# Editing a minibinder against a phosphotyrosine protein phosphatase

The target was a phosphotyrosine protein phosphatase from Gammaproteobacteria, or possibly one domain of it.

Target sequence: MKVLFVCSLGRMRSKTAAHCIGGIEAKYCGTDPDADVKLTPELIEWADKVICMEYEHLSAVEKIDGTEMVHAVWNIPDRFDYMEDELVWTLRRRAEKEGIGTTVFCQ

Starting binder: QSKEEIEKEIEEFAKKYGKISSKVEIKFSKNMTPYGLPGENSNSVAIEFNDDIDDYAFIKFKSAENAKEFIKLVKKYLQ

The two are predicted to dock like this:
């Protein structure tokens, strides 16, 4: 399954999602002009699922493609660093809830 | 041991050995779910409340052993 994660800068939330969620083929990007990896029509077309961190990212995806390609908006706020443990947990928990990839939690 | 005594033990343990980094404090109920993290993040615990993925406490402990002990206390409360 090919999943594209979308946030503003492609540095924290979307990049962490692409690297911490197992069992998928993942890419990440940002909607901001200064993003490390910019959102493109090619990335949207590559994806089986597009997952946005906030509704503003969904709006940007729809402006580029004009289709309803966004699978979900996860509502993850812009307050986390790359691979921060709280961010990793919340991303994996949402992936588990939606049956995306494989998740590992300790008991 | 009463539920209230276990609640106090959990709060005191979190205060002594942990730091809550989330916006939400511990909400005691039968519908809370503890999660440990693997590997290098094994000193951290999340508790999700009322099956609401946006309603959780996140606690960093001084050690992985503290996190494991904390999870045991929460599970004792849930029994």
């Amino acid at each position: 399954m090919k999943v594209l994660f979308v946030c503003s800068l492609g540095r924290m939330r979307s990049k962490t999602a692409a690297h911490c969620i197992g069992g998928i083929e993942a890419k990440y990007c940002g909607t901001d002009p200064d993003a490390d990896v910019k959102l493109t029509p090619e990335l949207i077309e590559w994806a089986d699922k597009v997952i946005c961190m906030e509704y503003e990212h969904l709006s940007a995806v729809e402006k580029i493609d004009g289709t309803e390609m966004v699978h979900a908006v996860w509502n993850i706020p812009d307050r986390f660093d790359y691979m921060e443990d709280e961010l990793v947990w919340t991303l994996r928990r949402r992936a588990e809830k939606e049956g995306i990839g494989t998740t590992v939690f300790c008991q | 041991q009463s539920k209230e005594e276990i609640e106090k033990e959990i709060e005191e343990f979190a205060k002594k050995y942990g730091k809550i980094s989330s916006k939400v404090e511990i909400k005691f109920s039968k519908n809370m779910t503890p999660y440990g993290l693997p590997g290098e993040n094994s000193n951290s615990v999340a508790i999700e409340f009322n099956d609401d993925i946006d309603d959780y406490a996140f606690i960093k402990f001084k050690s992985a052993e503290n996190a494991k002990e904390f999870i045991k206390l929460v599970k004792k409360y849930l029994q």

All structures and changes in binding were computational predictions, and none was checked by experiment.

## 1. N31->D + P34->V + N41->L

The predicted grip of the N31->D + P34->V + N41->L variant tightened, and it became the current lead. In a binder loop, N41 had rested against target D85, and leucine also reached V88, a suitable nonpolar partner. Binder position 31 made no lasting contact, and position 34 still only grazed target Q107. Elsewhere, binder E48 gained packing against target W89 and R93, and binder I53 against K97, while hydrogen bonds to target C106 and D85 were lost. This variant alone could not assign the credit.

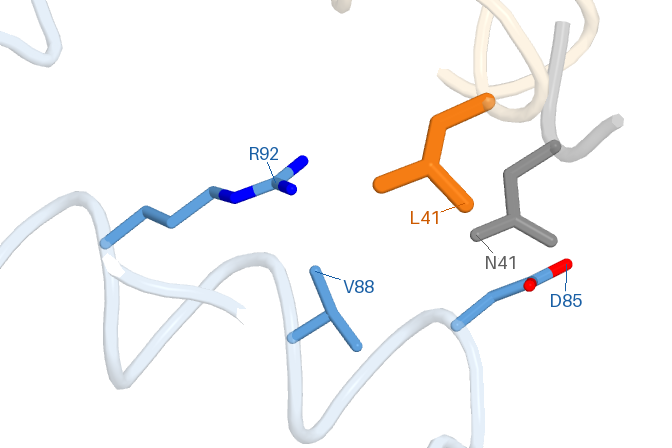
N41->L near target D85, V88 and R92, with the old side chain gray, the new one orange and target residues blue. Dashes in these pictures mark polar contacts in a single prediction; only those that persist from model to model count as bonds in the text.

## 2. S21->T + Y35->F + F58->N

With S21->T + Y35->F + F58->N, the modelled interaction was severely undermined, and no reliable pose emerged. Binder S21 had hydrogen-bonded to target E86, and binder Y35 to R93. Binder F58, on the fourth strand, had covered target D85, E86 and W89. Phenylalanine lacks tyrosine's hydroxyl and asparagine cannot replace an aromatic face, but the damage could not be traced to one edit.

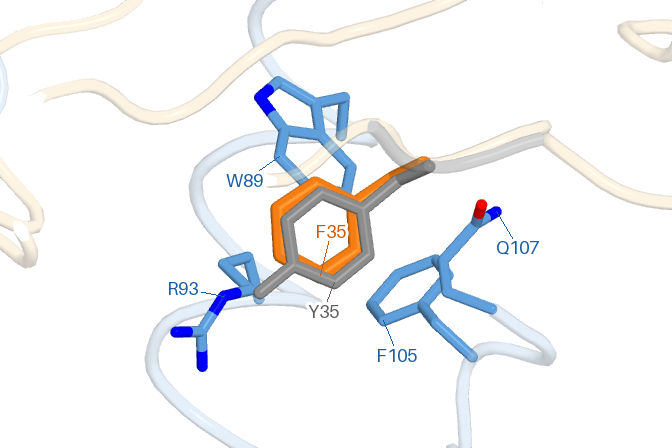
Y35->F laid onto the earlier design's pose, with target W89, R93, F105 and Q107.

## 3. Y17->H + V24->H + V34->P

Predicted affinity for the Y17->H + V24->H + V34->P variant went down. Binder position 17, in the first helix, had no steady contact before or after. The new H24 just brushed target R79 and E86, and proline at 34 grazed Q107 as valine had. Binder Y56 lost its packing against target T90, but such small changes did not clearly explain the result.

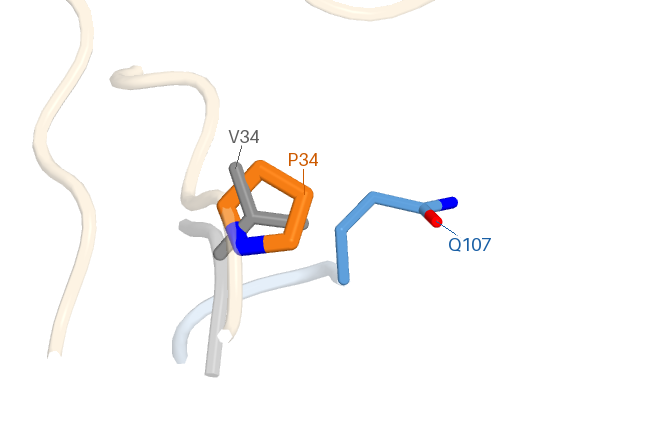
V34->P beside target Q107.

## 4. L41->N

Engineered into the current lead, L41->N was predicted to loosen binding sharply. Binder L41 had packed against target D85 and V88, whereas asparagine held no steady contact and the binder adopted a different pose. This reversal isolated one edit from the first variant, suggesting that leucine's nonpolar contact helped hold the binder in place.

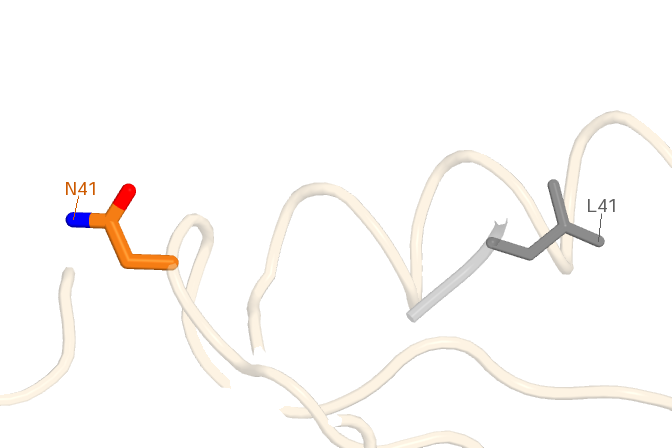
L41->N, with the old binder laid onto the new pose and no target residue close enough to draw.

## 5. L37->W

What L37->W did to predicted binding was reduce it greatly. In its loop, binder L37 had lain against target W89 and F105, and tryptophan kept only W89. The pose shifted, binder Y35 came away from both aromatic residues, and binder S21 lost its hydrogen bond to E86. A new salt bridge from binder K23 to target E96 did not compensate. The larger ring was probably too bulky here.

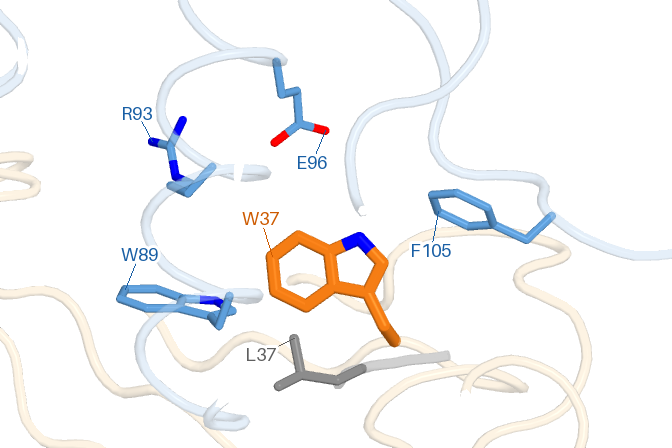
L37->W among target W89, R93, E96 and F105.

## 6. G36->D

The modelled grip of the G36->D variant tightened, making it the current lead. Binder G36 had only skimmed target F105 and C106, while D36 formed a backbone-to-backbone hydrogen bond with C106. Glycine had made that bond in the starting design, so it did not require the acidic side chain. Aspartate, being less flexible, may have steadied the loop in a suitable shape.

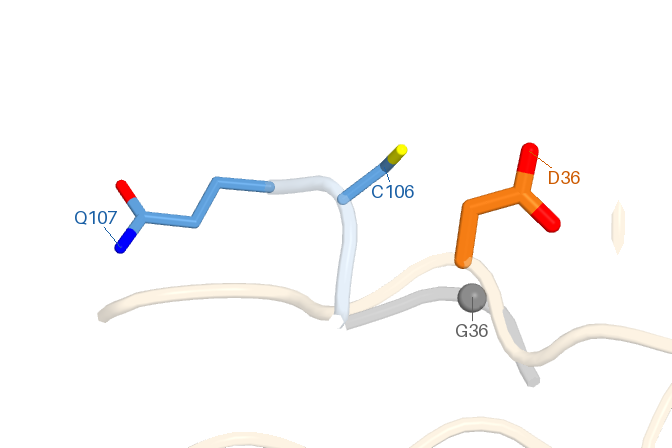
G36->D beside target C106 and Q107.

## 7. L37->D

Because of L37->D, the predicted interaction was undermined. Binder L37 had nestled against target W89 and F105, but aspartate hardly reached F105 and left W89 altogether. A short, charged side chain is a poor partner for aromatic rings. Together with the tryptophan result, this suggested that the position needed a nonpolar residue of moderate size.

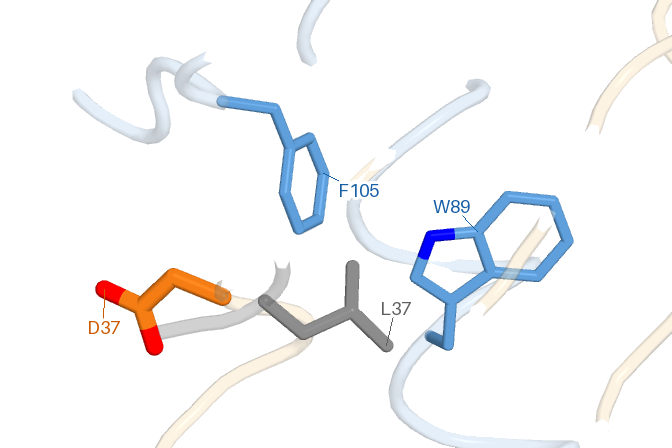
L37->D beside target W89 and F105.

## 8. D36->G + L37->D + I47->V

Computed affinity for the D36->G + L37->D + I47->V variant fell. The binder's loop lost its backbone bond to target C106 and its leucine packing against W89 and F105, and neighboring P38 left F105. Binder Y56 also parted from target T90. Position 47, on the third strand, had no steady contact either way, so the loop edits were the likelier cause.

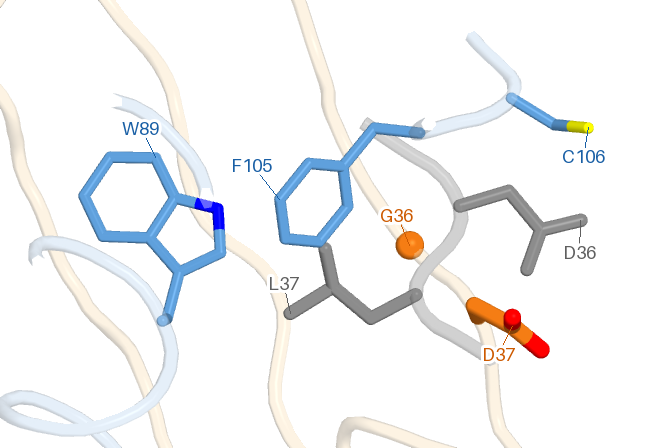
L37->D and D36->G with target W89, F105 and C106.

## 9. D36->G + L37->D + E40->V

Introduced into the current lead, D36->G + L37->D + E40->V loosened predicted binding. Binder G36 only brushed target C106, D37 found no stable partner, and valine removed the salt bridge from binder E40 to target R92. Contacts with target E86, R79 and T90 also disappeared. Since the other edits had already been unfavorable individually, the cost of losing the salt bridge remained unclear.

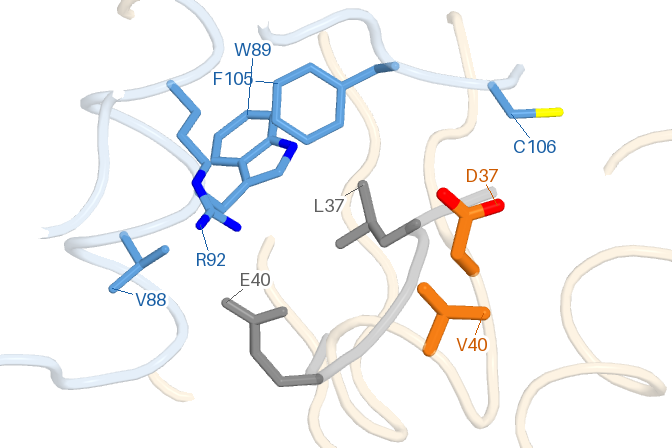
L37->D and E40->V with target V88, W89, R92, F105 and C106.

## 10. L37->K + E40->L + F58->K

The expected effect of L37->K + E40->L + F58->K was a large reduction in binding, with no dependable pose. Binder L37 and F58 had both pressed on target W89, and binder E40 had paired with R92. The edits put charges at nonpolar contacts and took the charge out of a salt bridge. Any of these mismatches could have contributed.

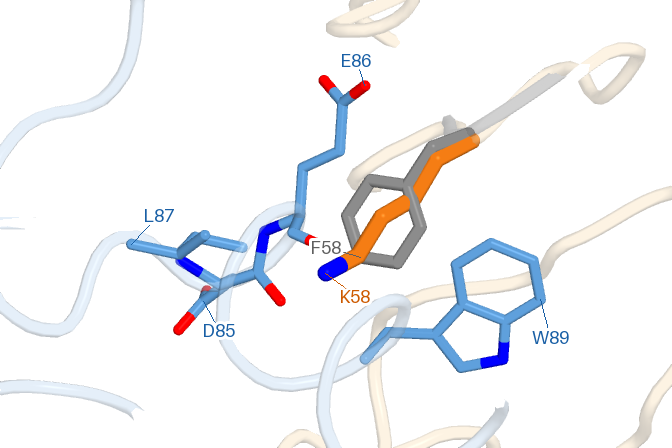
F58->K laid onto the earlier design's pose, with target D85, E86, L87 and W89.

## 11. L41->F

The predicted grip of the L41->F variant loosened greatly. In the current lead, binder L41 touched target D85, V88 and W89, but phenylalanine kept only D85 and V88. Binder S44 gained a hydrogen bond to D85, while binder S22, K23 and L37 lost their holds on target E86, R79 and F105, respectively. With asparagine also disfavored, this site appeared to need leucine's shape as well as its nonpolar character.

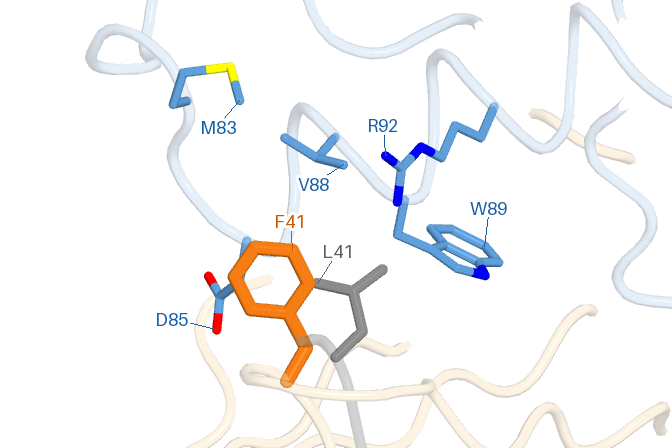
L41->F among target M83, D85, V88, W89 and R92.

## 12. D36->G + E40->K + D55->N

Owing to D36->G + E40->K + D55->N, the modelled interaction weakened. Binder G36 kept the backbone bond to target C106 this time, and position 55 still made no steady contact. Lysine at 40 lost the salt bridge to target R92, whose positive charge it would tend to repel. Binder P38 also left target F105, and binder L41 and E48 left W89. The charge reversal was a plausible contributor but was not tested alone.

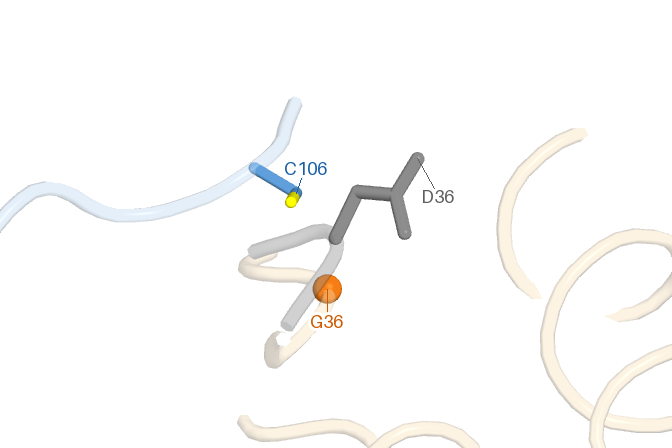
D36->G beside target C106.

## 13. Y35->M + D36->I + Y56->I

Predicted affinity for the Y35->M + D36->I + Y56->I variant dropped steeply, and the binder could not be placed with confidence. Binder Y35 and Y56 had each packed against target W89 while hydrogen-bonding to R93 and E86, respectively. Neither replacement offered a ring or a hydroxyl, and a branched isoleucine at 36 may have disturbed the backbone facing target C106. These effects could not be separated.

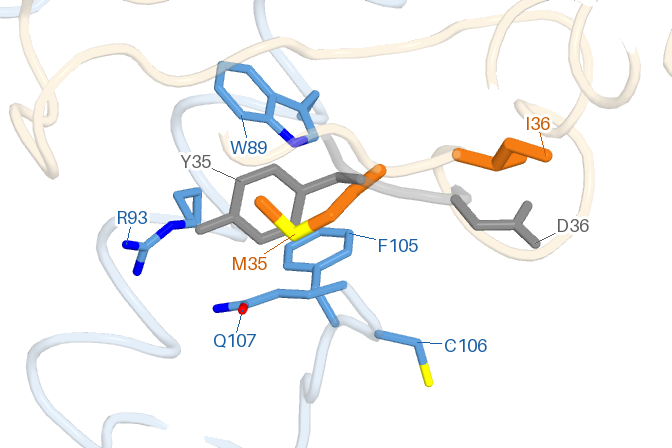
Y35->M and D36->I laid onto the earlier design's pose, with target W89, R93, F105, C106 and Q107.

## 14. V24->G

Built into the current lead, V24->G roughly preserved predicted binding, and the edit was not kept. Neither residue at this binder loop position made steady contact. Nearby, binder S22 lost its backbone hydrogen bond to target E86 and binder K23 left R79, which suggested that those contacts were dispensable.

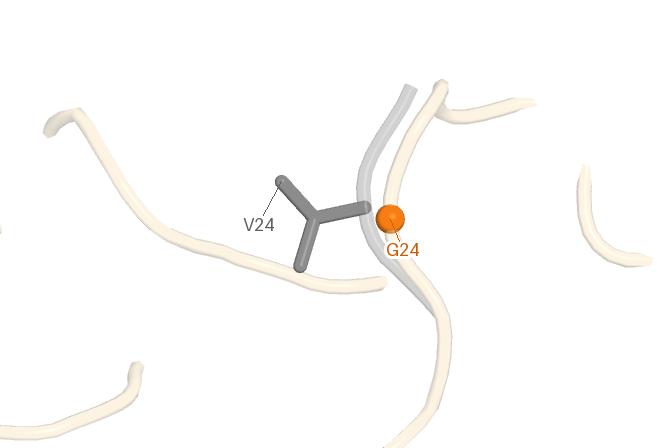
V24->G, with no target residue close enough to draw.

## 15. Y35->L

What Y35->L did to computed binding was reduce it. From the second strand, binder Y35 had spanned target W89, F105 and Q107 and hydrogen-bonded to R93, whereas leucine retained only W89. Binder T33, L37 and E48 also lost packing against target Q107, F105 and R93, respectively. Tyrosine's broad ring and polar tip appeared to support this whole patch.

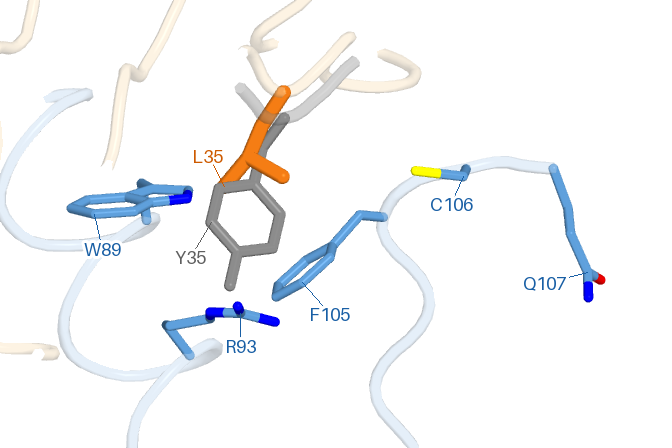
Y35->L with target W89, R93, F105, C106 and Q107.

## 16. S21->R + S22->L + E40->D

The modelled grip of the S21->R + S22->L + E40->D variant loosened drastically. Binder D40 maintained the salt bridge to target R92, but both serines' hydrogen bonds to E86 vanished, as did binder K23's contact with R79. Arginine found no steady partner, despite the acidic E86 nearby. Because the S22 and K23 contacts had seemed dispensable, suspicion fell on losing S21 or crowding its loop, though neither was isolated.

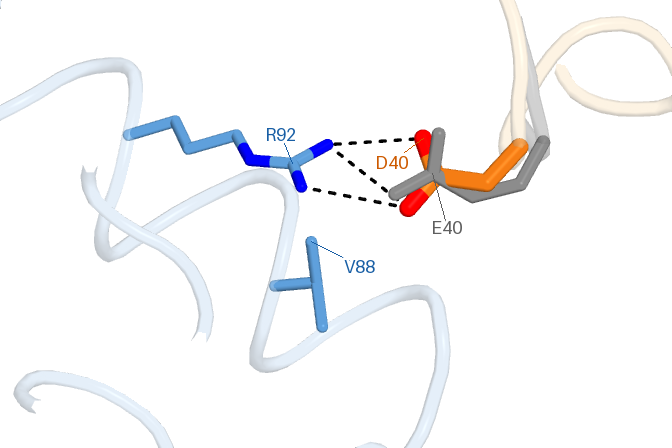
E40->D near target V88 and R92.

## 17. A46->E + D54->N + Y56->F

As a result of A46->E + D54->N + Y56->F, the predicted interaction was badly undermined, leaving no trustworthy pose. Binder A46 had sat against target W89, where a larger, charged glutamate would probably fit poorly. The other edits removed the charge that paired binder D54 with target R94 and the hydroxyl that linked binder Y56 to E86. No single edit could be blamed.

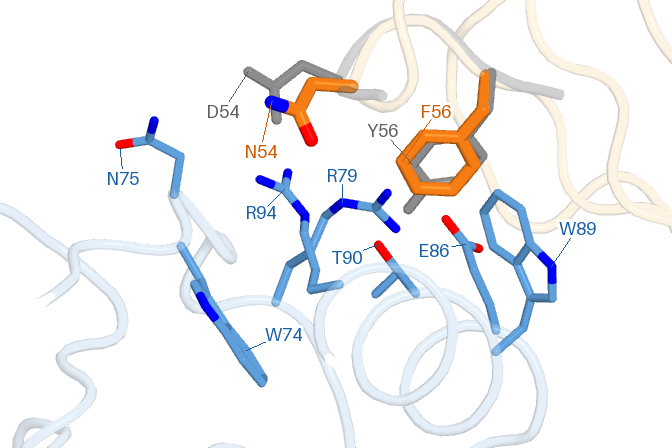
Y56->F and D54->N laid onto the earlier design's pose, with target residues including E86, W89, T90 and R94.

## 18. V34->Q

Predicted affinity for the V34->Q variant stayed about the same, so the current lead was retained. On the binder's second strand, valine and glutamine both made only glancing contact with target C106 and Q107. The position seemed peripheral enough to accept a polar side chain.

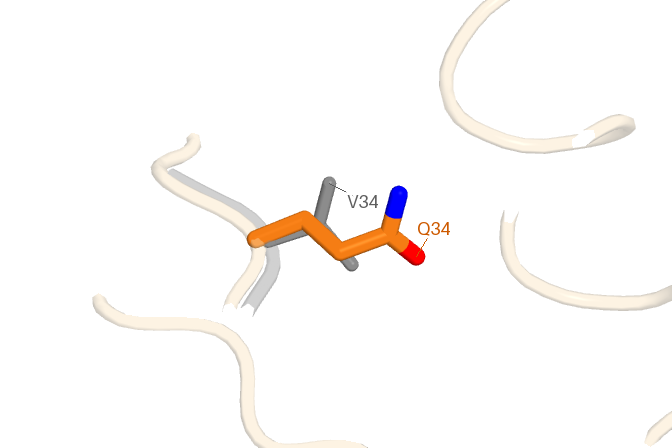
V34->Q, with no target residue close enough to draw.

## The final design

The best design was variant 6, carrying N31->D + P34->V + G36->D + N41->L. It was predicted to bind far better than the starting design, with a confidently modelled interface.

Final binder: QSKEEIEKEIEEFAKKYGKISSKVEIKFSKDMTVYDLPGELSNSVAIEFNDDIDDYAFIKFKSAENAKEFIKLVKKYLQ

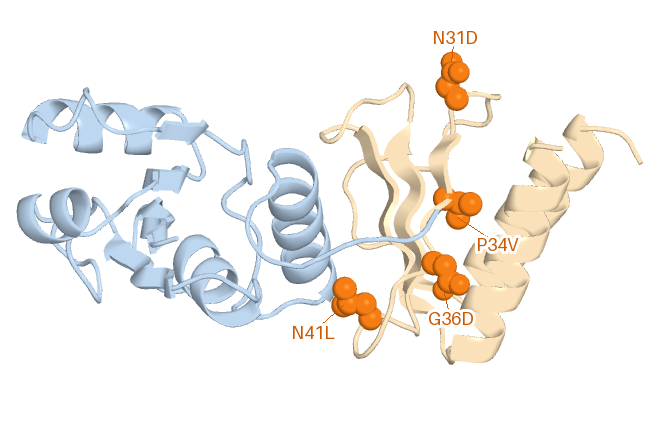
The final complex, with the target pale blue, the binder pale orange and side chains that differ from the start as orange spheres.

## What this target wanted from a binder

The predictions favored close packing around the target's helical W89 and the nearby loop residue F105. Single edits gave the firmest evidence: tyrosine at binder position 35, leucine at 37 and 41, and aspartate over glycine at 36, whose backbone bonded to target C106. Binder A46, Y56 and F58 completed the cover of W89. A small residue at 46 and aromatic rings at 56 and 58 looked worth keeping, although these were changed only in combinations.

Around this core, the favored design matched the target's charges. Binder E40, E48 and D54 paired with target R92, R93 and R94, binder K60 paired with D85, and binder S21 and Y56 hydrogen-bonded to E86. The individual value of these contacts was not established.

The predictions argued against bulky rings at binder positions 37 and 41, short polar or charged residues in place of those leucines, and giving up the tyrosine at 35. Combinations that put charge against target W89 or enlarged the binder's serines at 21 and 22 also fared poorly. Glycine at binder position 24 and glutamine at 34 were tolerated, but brought no predicted gain.